Binder design against a bacterial HI0074 family protein

A phenylalanine sits amid the helices of this site, its ring flanked by arginines and glutamates. It belongs to the target, a bacterial nucleotidyltransferase substrate binding protein of the HI0074 family. All structures and outcomes here are computer predictions, and none has been measured.

Target sequence: MQDIRWQQRFNNFTRVFQTLTEAVELAQTRELTKLEQQGLIQSFEFTHELAWNVLKDYLQYQGITDLTGSRDATRAAFKNGLIEQGEDWMKMIAARNKTSHTYNLNVATAVAEDILNRFYPAFASMATKFTELSEQQDIDP

Starting design: DETVKLDMTEDEFENGEELFEFPAKRGDNTISGFLMIREDGSTKFFAMFKTKNTKKFVQAEDVDLEEAIEIIKEESNFDNIEVV

Predicted complex (target, then binder):
Amino acid sequence: MQDIRWQQRFNNFTRVFQTLTEAVELAQTRELTKLEQQGLIQSFEFTHELAWNVLKDYLQYQGITDLTGSRDATRAAFKNGLIEQGEDWMKMIAARNKTSHTYNLNVATAVAEDILNRFYPAFASMATKFTELSEQQDIDP
Amino acid sequence: DETVKLDMTEDEFENGEELFEFPAKRGDNTISGFLMIREDGSTKFFAMFKTKNTKKFVQAEDVDLEEAIEIIKEESNFDNIEVV
């Protein structure tokens, strides 16, 4: 059986999401070192890259085309009920832009706090939603 | 002379994107490595190297598959790694 693109990418997302989960769990037990904070942010960035592409792939599988980037995919995903924390998802895009060009400790600390308090829960919610969608797809191909 | 095999897998997507994964495990030591090659050819690499007591994270942009593998070999706690 051919793999469905959004399911394939979602499987990749779940494995990367586990590394983010481990970084978040570490942060919940103690203060992160500077290197560990960078690791949390880098885990977030990679996880988000896969996450918004899962959203895009799923929407395209449903016939919604002309999605030209993470903002379009995010808005369409919210409109179609795939995610519920639309403002948090839009803030992820802004956070990635802030951290991708220069290192700044104040920016990194603020982004790390948003990862722990807003972005990680949003990814967890998406993971639950897409696990259900993937299971339903397998039953009713 | 105990070589740990880096069990590399590749997922190729219809739009030309690729994701490589580089898992390895021996005892409490693991590698979780990922290389994304985007539709436009740009790349992003990320890895977590876990030991019993530590987690180390590395990332790079604009590295190819060969460079990503070299980063994993350099940063690993394993004495010898072979890509399979």
């Amino acid at each position: 059986m051919q793999d469905i693109r959004w399911q394939q990418r979602f499987n990749n997302f779940t494995r990367v999401f586990q590394t983010l989960t481990e970084a978040v769990e570490l942060a919940q037990t103690r203060e992160l070192t500077k290197l560990e904070q960078q690791g949390l942010i880098q885990s977030f960035e990679f996880t988000h890259e896969l996450a918004w592409n899962v959203l895009k792939d799923y929407l395209q599988y449903q016939g919604i085309t002309d999605l030209t980037g993470s903002r379009d995919a995010t808005r369409a995903a919210f409109k179609n009920g795939l995610i519920e924390q639309g403002e948090d998802w839009m803030k992820m895009i802004a956070a990635r832009n802030k951290t991708s060009h220069t290192y700044n400790l104040n920016v990194a600390t603020a982004v790390a706090e948003d990862i722990l308090n807003r972005f990680y829960p949003a990814f967890a919610s998406m993971a639950t939603k897409f696990t259900e969608l993937s299971e339903q797809q397998d039953i009713d191909p | 002379d105990e070589t740990v095999k880096l069990d590399m897998t590749e997922d190729e997507f219809e739009n030309g994107e690729e994701l490589f994964e580089f898992p390895a495990k021996r005892g409490d030591n693991t590698i979780s490595g990922f290389l994304m090659i985007r539709e436009d050819g740009s790349t992003k690499f990320f890895a977590m190297f876990k030991t019993k007591n530590t987690k180390k994270f590395v990332q790079a942009e604009d590295v190819d598959l060969e460079e990503a593998i070299e980063i994993i070999k350099e940063e690993s706690n394993f004495d010898n790694i072979e890509v399979v």

The design is an 84-residue minibinder that lays its strands across those helices. Binder Phe34, Met36 and Phe46 all touch that ring, which is also numbered Phe46 in the target. Mutations are always in the binder, and each mutant is made from, and compared with, the best design so far.

Mutant 1. What does Glu21Ser/Phe34His do? Result: predicted affinity falls. Binder Glu21 in strand 3 forms a salt bridge with target Arg15, while Phe34 in strand 4 rests against target Arg15, Val16 and Phe46. The mutant cannot be placed reliably, so its contacts are unknown. Plausibly, polar histidine suits this greasy patch poorly, though the lost charge may also matter.

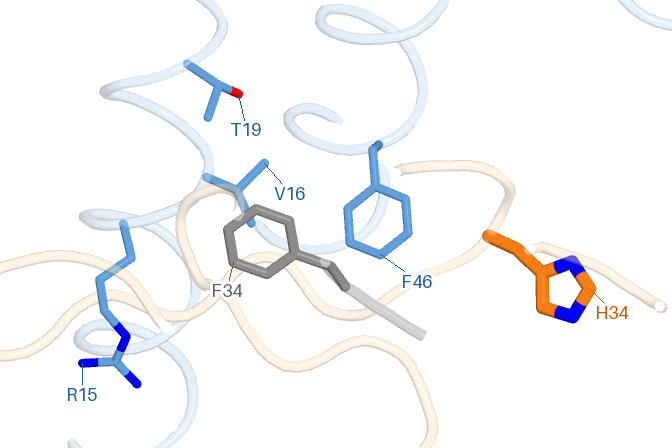
Phe34His laid onto the earlier design's pose near target Arg15, Val16, Thr19 and Phe46, with the old side chain gray, the new one orange and target residues blue. Here and below, any dashes link polar atoms that lie close in one sampled model; the text counts only contacts that most of the models share.

Mutant 2. How does Phe13Tyr/Glu21Ser compare? Result: predicted binding is essentially unchanged. In strand 2, tyrosine keeps the contacts with target Gln8 and Arg9, leaves Arg5 and hydrogen-bonds to Asn12. Binder Ser21 replaces the salt bridge to target Arg15 with a hydrogen bond. Since serine is tolerated here, His34 becomes the likelier cause of the previous loss.

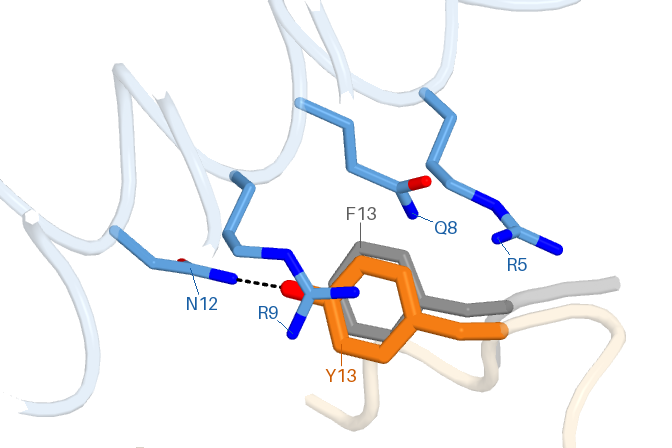
Phe13Tyr with target Arg5, Gln8, Arg9 and Asn12.

Mutant 3. What follows from Lys55Phe? Result: the binder is predicted to bind much more tightly. Lysine in strand 6 lies against target Glu22, whereas phenylalanine meets Ala23, Leu26 and Glu36. Covering nonpolar surface with a ring probably explains the gain. Elsewhere, the backbone of binder Asn53 gains a hydrogen bond to target Arg30, and binder Lys44 loses its salt bridge to target Glu45. Phe55 is carried forward.

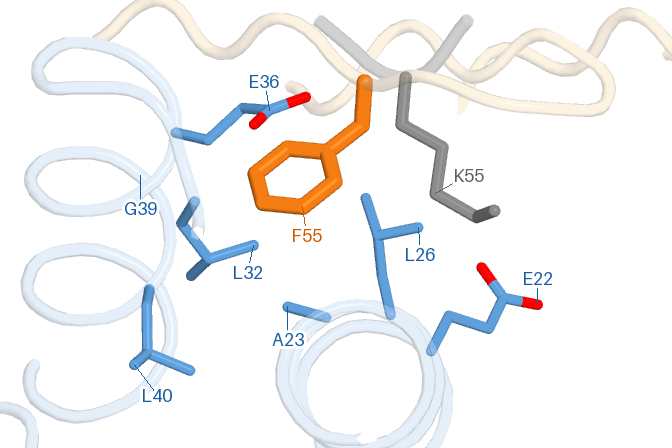
Lys55Phe with target Glu22, Ala23, Leu26 and Glu36 among its neighbors.

Mutant 4. What about Phe13Glu/Phe55Lys? Result: this pair is expected to hurt badly. It removes the ring lying against target Arg5, Gln8 and Arg9 and the ring beside target Ala23 and Leu26, and no dependable binding arrangement emerges. The starting design can be placed with Lys55, so Glu13 probably adds harm of its own, despite the nearby arginines.

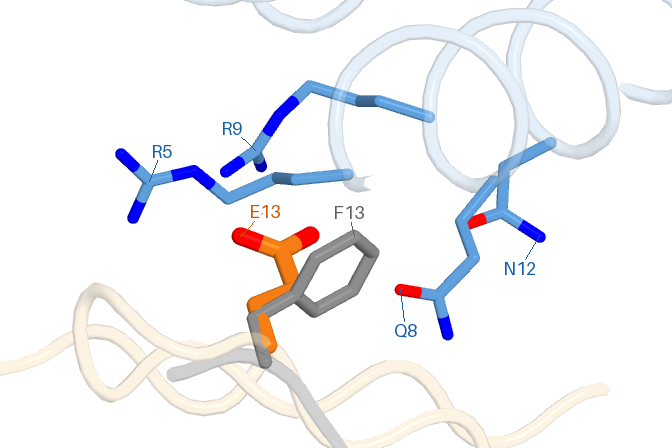
Phe13Glu laid onto the earlier design's pose, with target Arg5, Gln8, Arg9 and Asn12.

Mutant 5. How does Leu19Phe/Lys44Arg fare? Result: predicted affinity rises sharply. In strand 3, leucine touches target Asn12, while phenylalanine also reaches Phe46 and Leu50. In strand 5, arginine stays against target Phe46 and restores the salt bridge to Glu45, although it approaches the like-charged Arg96. Fuller nonpolar contact and charge pairing may both contribute, and both mutations are kept.

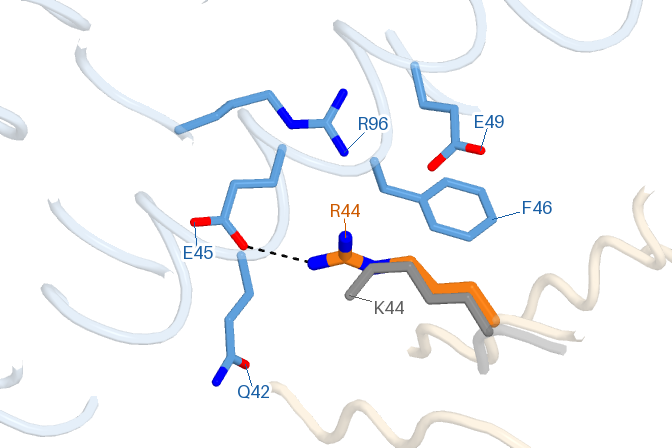
Lys44Arg with target Gln42, Glu45, Phe46, Glu49 and Arg96.

Mutant 6. What is the effect of Phe19Leu/Thr54Val? Result: the pair is predicted to weaken binding greatly. Leucine still touches target Asn12 and Phe46 but falls short of Leu50. Position 54 in strand 6 only grazes the target with either residue, and binder Lys50 loses a salt bridge to target Glu22. The loss fits a need for the ring at 19, though Val54 may share the blame.

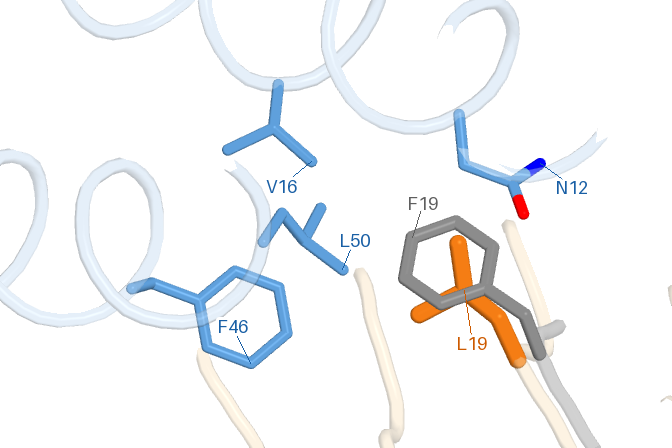
Phe19Leu with target Asn12, Val16, Phe46 and Leu50.

Mutant 7. Where does Asp11Tyr/Glu17Arg lead? Result: the mutant is predicted to bind more weakly. In strand 2, Tyr11 trades aspartate's hydrogen bond to target Asn12 for one to Arg15, which it also leans against. In strand 3, Arg17 gives up the salt bridge to target Arg9 and finds no lasting partner. Replacing acids and adding positive charge probably suits this arginine-rich helix poorly.

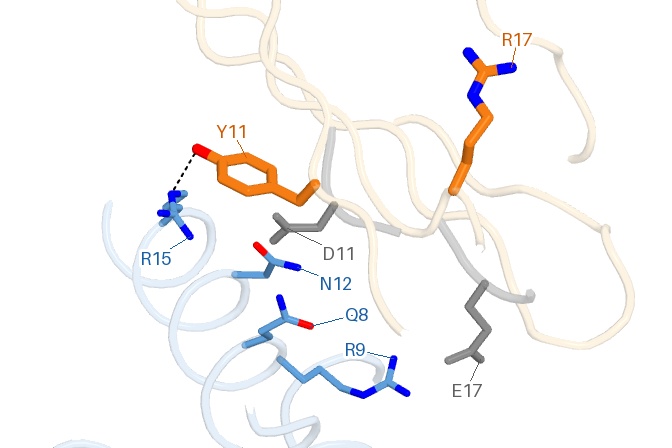
Asp11Tyr and Glu17Arg with target Gln8, Arg9, Asn12 and Arg15.

Mutant 8. What happens with Glu12Leu/Glu17Gln? Result: predicted affinity drops. Binder position 12 in strand 2 bonds to target Gln8 through its backbone, so leucine preserves that link. Gln17 reduces the salt bridge with target Arg9 to a hydrogen bond. Losing negative charge may be the cost, but binder Met48, Phe55 and Phe57 also shed contacts farther away.

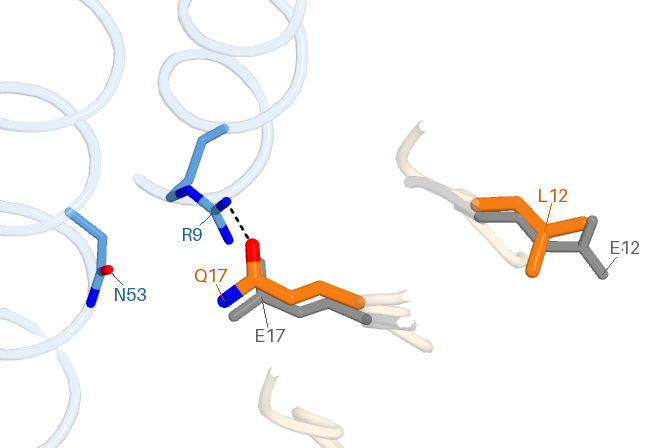
Glu17Gln and Glu12Leu, with the target's Arg9 and Asn53 drawn.

Mutant 9. How about Asn15Leu/Glu17Asp? Result: these mutations are expected to hurt. Binder Leu15, in a loop, touches target Arg5 as asparagine does, and Asp17 forms salt bridges with both Arg5 and Arg9. The backbone bond from binder Glu12 to target Gln8 disappears, but the contacts do not clearly explain the decline. Keeping an acid at 17 is no guarantee.

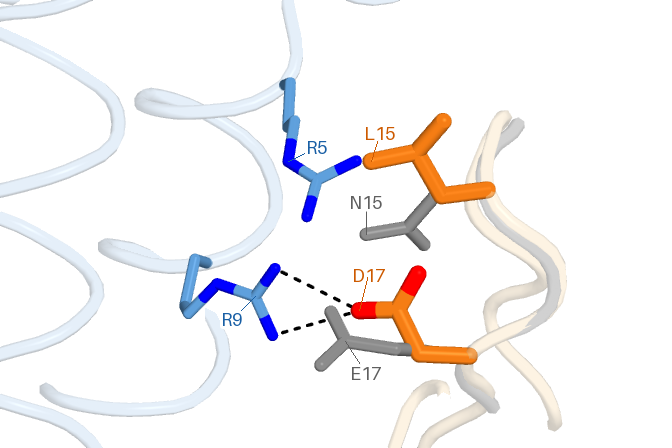
Glu17Asp and Asn15Leu with target Arg5 and Arg9.

Mutant 10. What does Asn53Asp change? Result: predicted affinity holds steady. This binder loop residue loses its backbone hydrogen bond to target Arg30, and aspartate merely brushes Leu26 and Arg30. The position appears peripheral, and Asn53 stays.

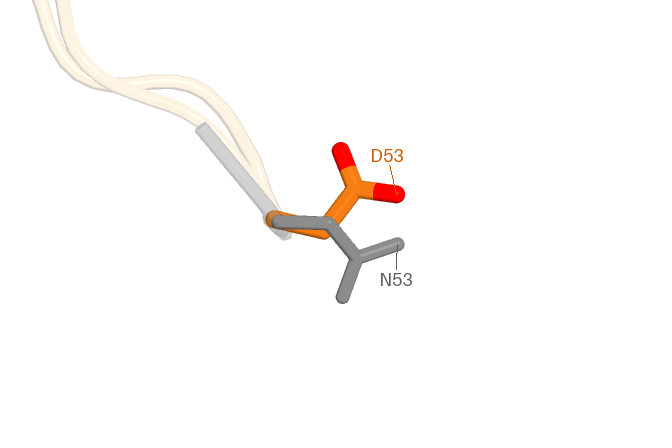
Asn53Asp, with no target residue close enough to be drawn.

Mutant 11. What comes of Phe19Lys/Phe46Tyr? Result: predicted affinity falls steeply. Binder Lys19 abandons target Phe46 and Leu50 and brings positive charge near Arg9. Binder Tyr46 in strand 5 leaves target Gln42, reaches Val16 and Thr19, and hydrogen-bonds to Thr19 and Ser43. Losing the ring at 19 again is a likely cause, though burying a hydroxyl could also carry a cost.

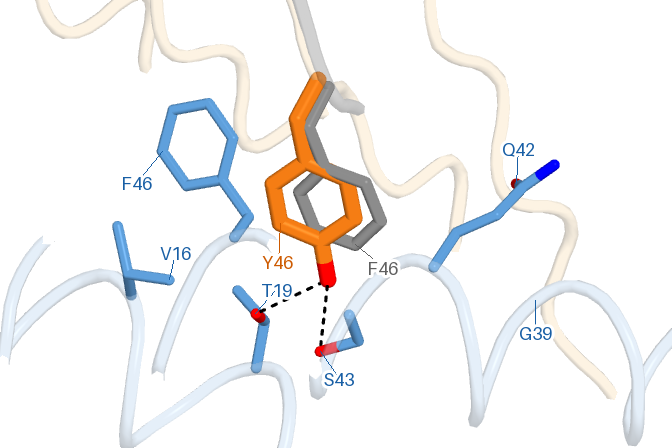
Binder Phe46Tyr with target Val16, Thr19, Gly39, Gln42, Ser43 and Phe46.

Mutant 12. What does Val58Ala/Gln59Ser bring? Result: the pair is predicted to strengthen binding. In strand 6, Ala58 gives up valine's faint contact with target Gln42, while Ser59 keeps glutamine's contact with it and adds a hydrogen bond. Binder Arg44 now also bonds to target Gln42, and binder Thr54 to target Glu36, although some nonpolar contacts lapse. Smaller side chains may let the strand settle better. Both mutations are carried forward.

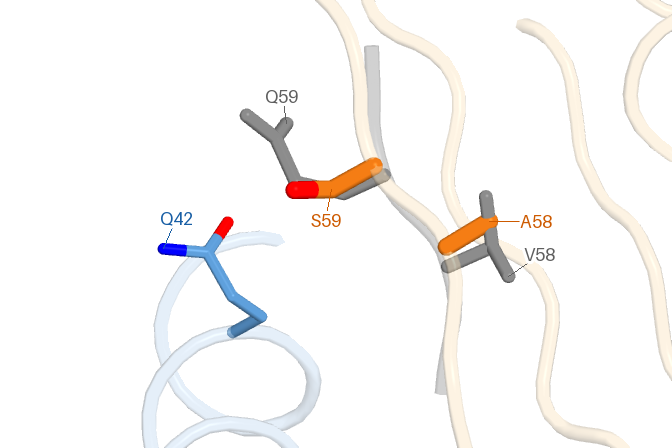
Gln59Ser and Val58Ala with target Gln42.

Mutant 13. How does Lys50Val/Thr54Ser perform? Result: predicted binding stays about level. Val50 in strand 5 largely withdraws from target Glu22, and Ser54 loses threonine's hydrogen bond to target Glu36. The backbone of binder Phe55 bonds to that glutamate instead, which may compensate. Neither mutation is kept.

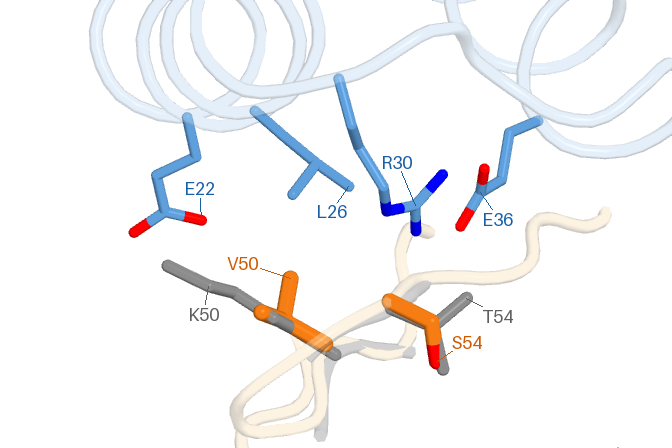
Thr54Ser and Lys50Val with target Glu22, Leu26, Arg30 and Glu36.

Mutant 14. What is the outcome of Arg38Tyr? Result: the binder is predicted to bind more weakly. Arginine in strand 4 forms a salt bridge with target Glu49, whereas tyrosine lies against it and offers a neutral hydrogen bond. Binder Arg44 also loses its bonds to target Gln42 and Glu45. The charge pair, and the neighboring network, seem to matter.

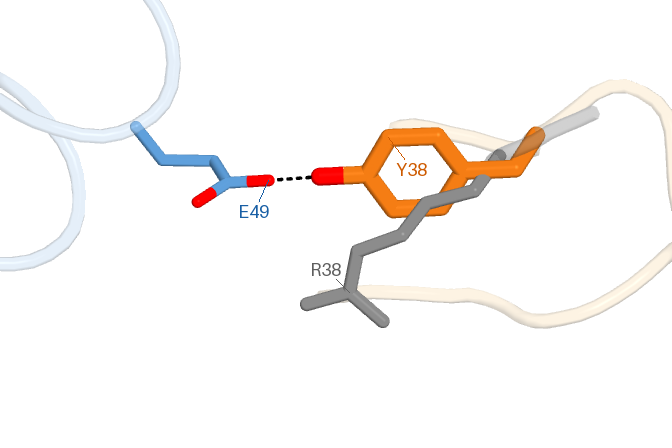
Arg38Tyr with target Glu49.

Mutant 15. What happens with Phe34Val? Result: this mutation is expected to hurt. Valine retains target Val16 and Phe46 but no longer reaches Arg15 or Thr19. Together with the histidine mutant, this suggests that the position needs a side chain that is both large and nonpolar.

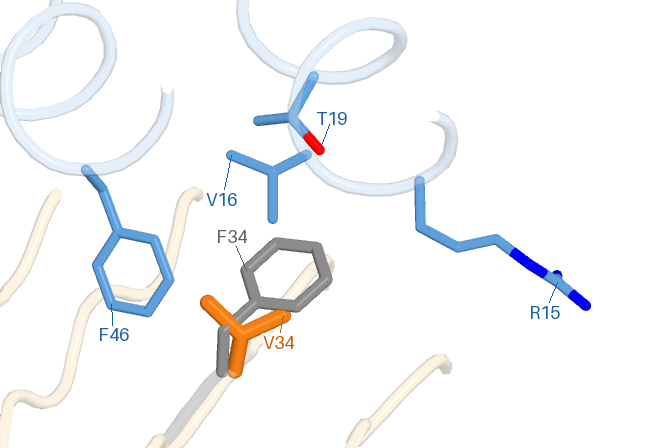
Phe34Val with target Arg15, Val16, Thr19 and Phe46.

Mutant 16. What does Phe13Tyr/Glu21Ser do in the present background? Result: predicted affinity hardly moves. Binder Tyr13 keeps target Arg5, Gln8 and Arg9 and adds a hydrogen bond to Asn12, while Ser21 scarcely reaches target Arg15. Either the gain offsets the lost salt bridge or neither matters much. The pair is set aside.

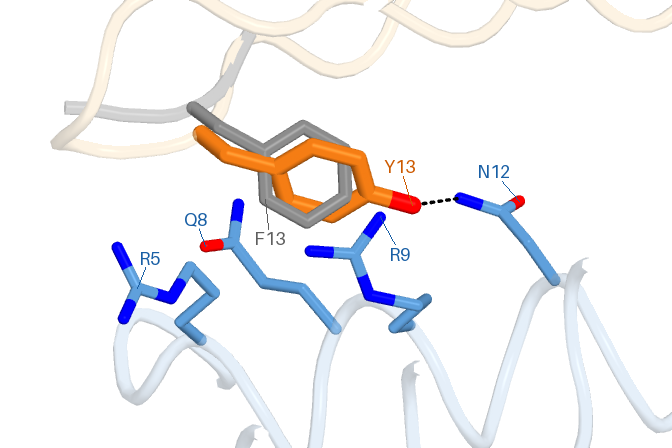
Phe13Tyr beside target Arg5, Gln8, Arg9 and Asn12.

Mutant 17. What about Phe13Trp/Phe55Tyr? Result: there is no appreciable change in predicted binding. Binder Trp13 covers target Arg5 and Gln8 and hydrogen-bonds to Gln8, but leaves Arg9. Binder Tyr55 keeps the ring's contacts and bonds to the backbone of target Glu36 and Leu40. Binder Asp11 and Glu12 lose their bonds to target Gln8, so gains and losses may cancel. Both phenylalanines stay.

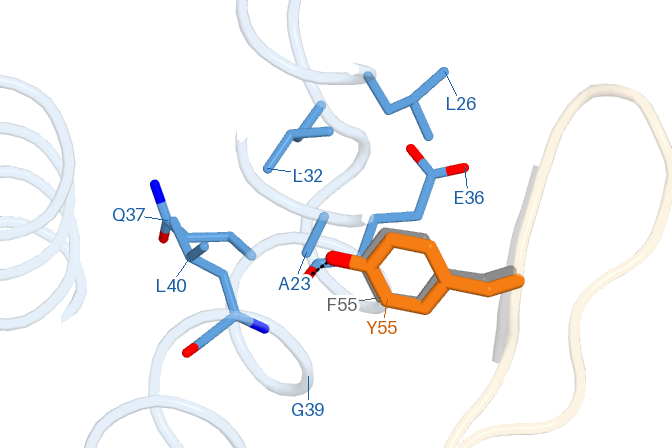
Phe55Tyr with target Ala23, Leu26, Glu36, Gly39 and Leu40 among its neighbors.

Mutant 18. What does Arg38Ile do? Result: it is predicted to weaken binding. Isoleucine makes only glancing contact with target Glu49, and binder Arg44 again loses its hydrogen bond to target Gln42. As with tyrosine, an uncharged side chain seems unable to replace the salt bridge.

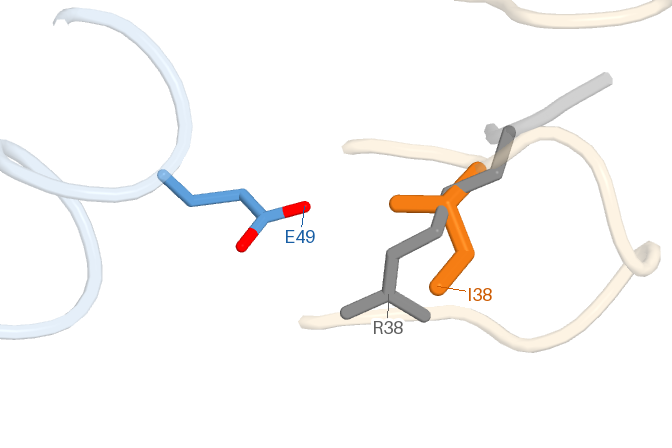
Arg38Ile with target Glu49.

The best design overall is mutant 12, which carries Leu19Phe/Lys44Arg/Lys55Phe/Val58Ala/Gln59Ser. Its interface is modelled with confidence, and it is predicted to bind far more tightly than the starting design.

Final design: DETVKLDMTEDEFENGEEFFEFPAKRGDNTISGFLMIREDGSTRFFAMFKTKNTFKFASAEDVDLEEAIEIIKEESNFDNIEVV

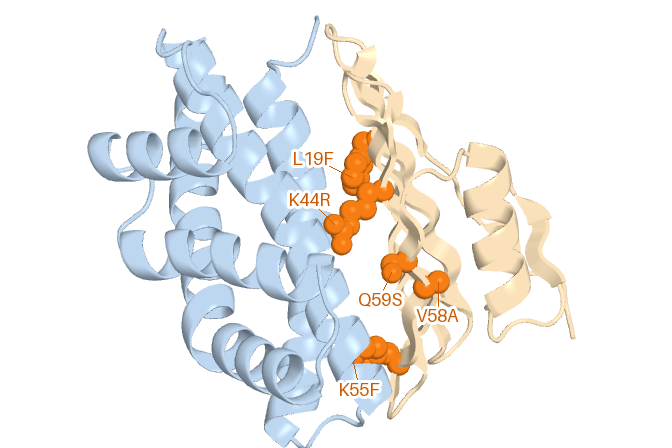
The final complex, with the target pale blue, the binder pale orange and side chains that differ from the start as orange spheres.

What does this target want from a binder? The predictions favor broad aromatic cover. Binder Phe19 and Phe34, alongside Met36 and Phe46, surround target Phe46 and reach Val16 and Leu50. A ring at binder 55 covers target Ala23 and Leu26, and another at 13 lies along target Arg5, Gln8 and Arg9. Tyrosine appears tolerated at 13 and 55, as does tryptophan at 13.

Around these rings, the predictions favor binder Arg38 facing target Glu49 and, on evidence from paired mutations, Arg44 facing target Glu45, Glu17 facing target Arg9, and small residues at 58 and 59 near target Gln42. Binder positions 21, 50 and 53 look more forgiving. The predictions argue against smaller or polar residues at 19 and 34, charged replacements for the rings at 13 and 55, uncharged residues at 38, and added positive charge near target Arg9.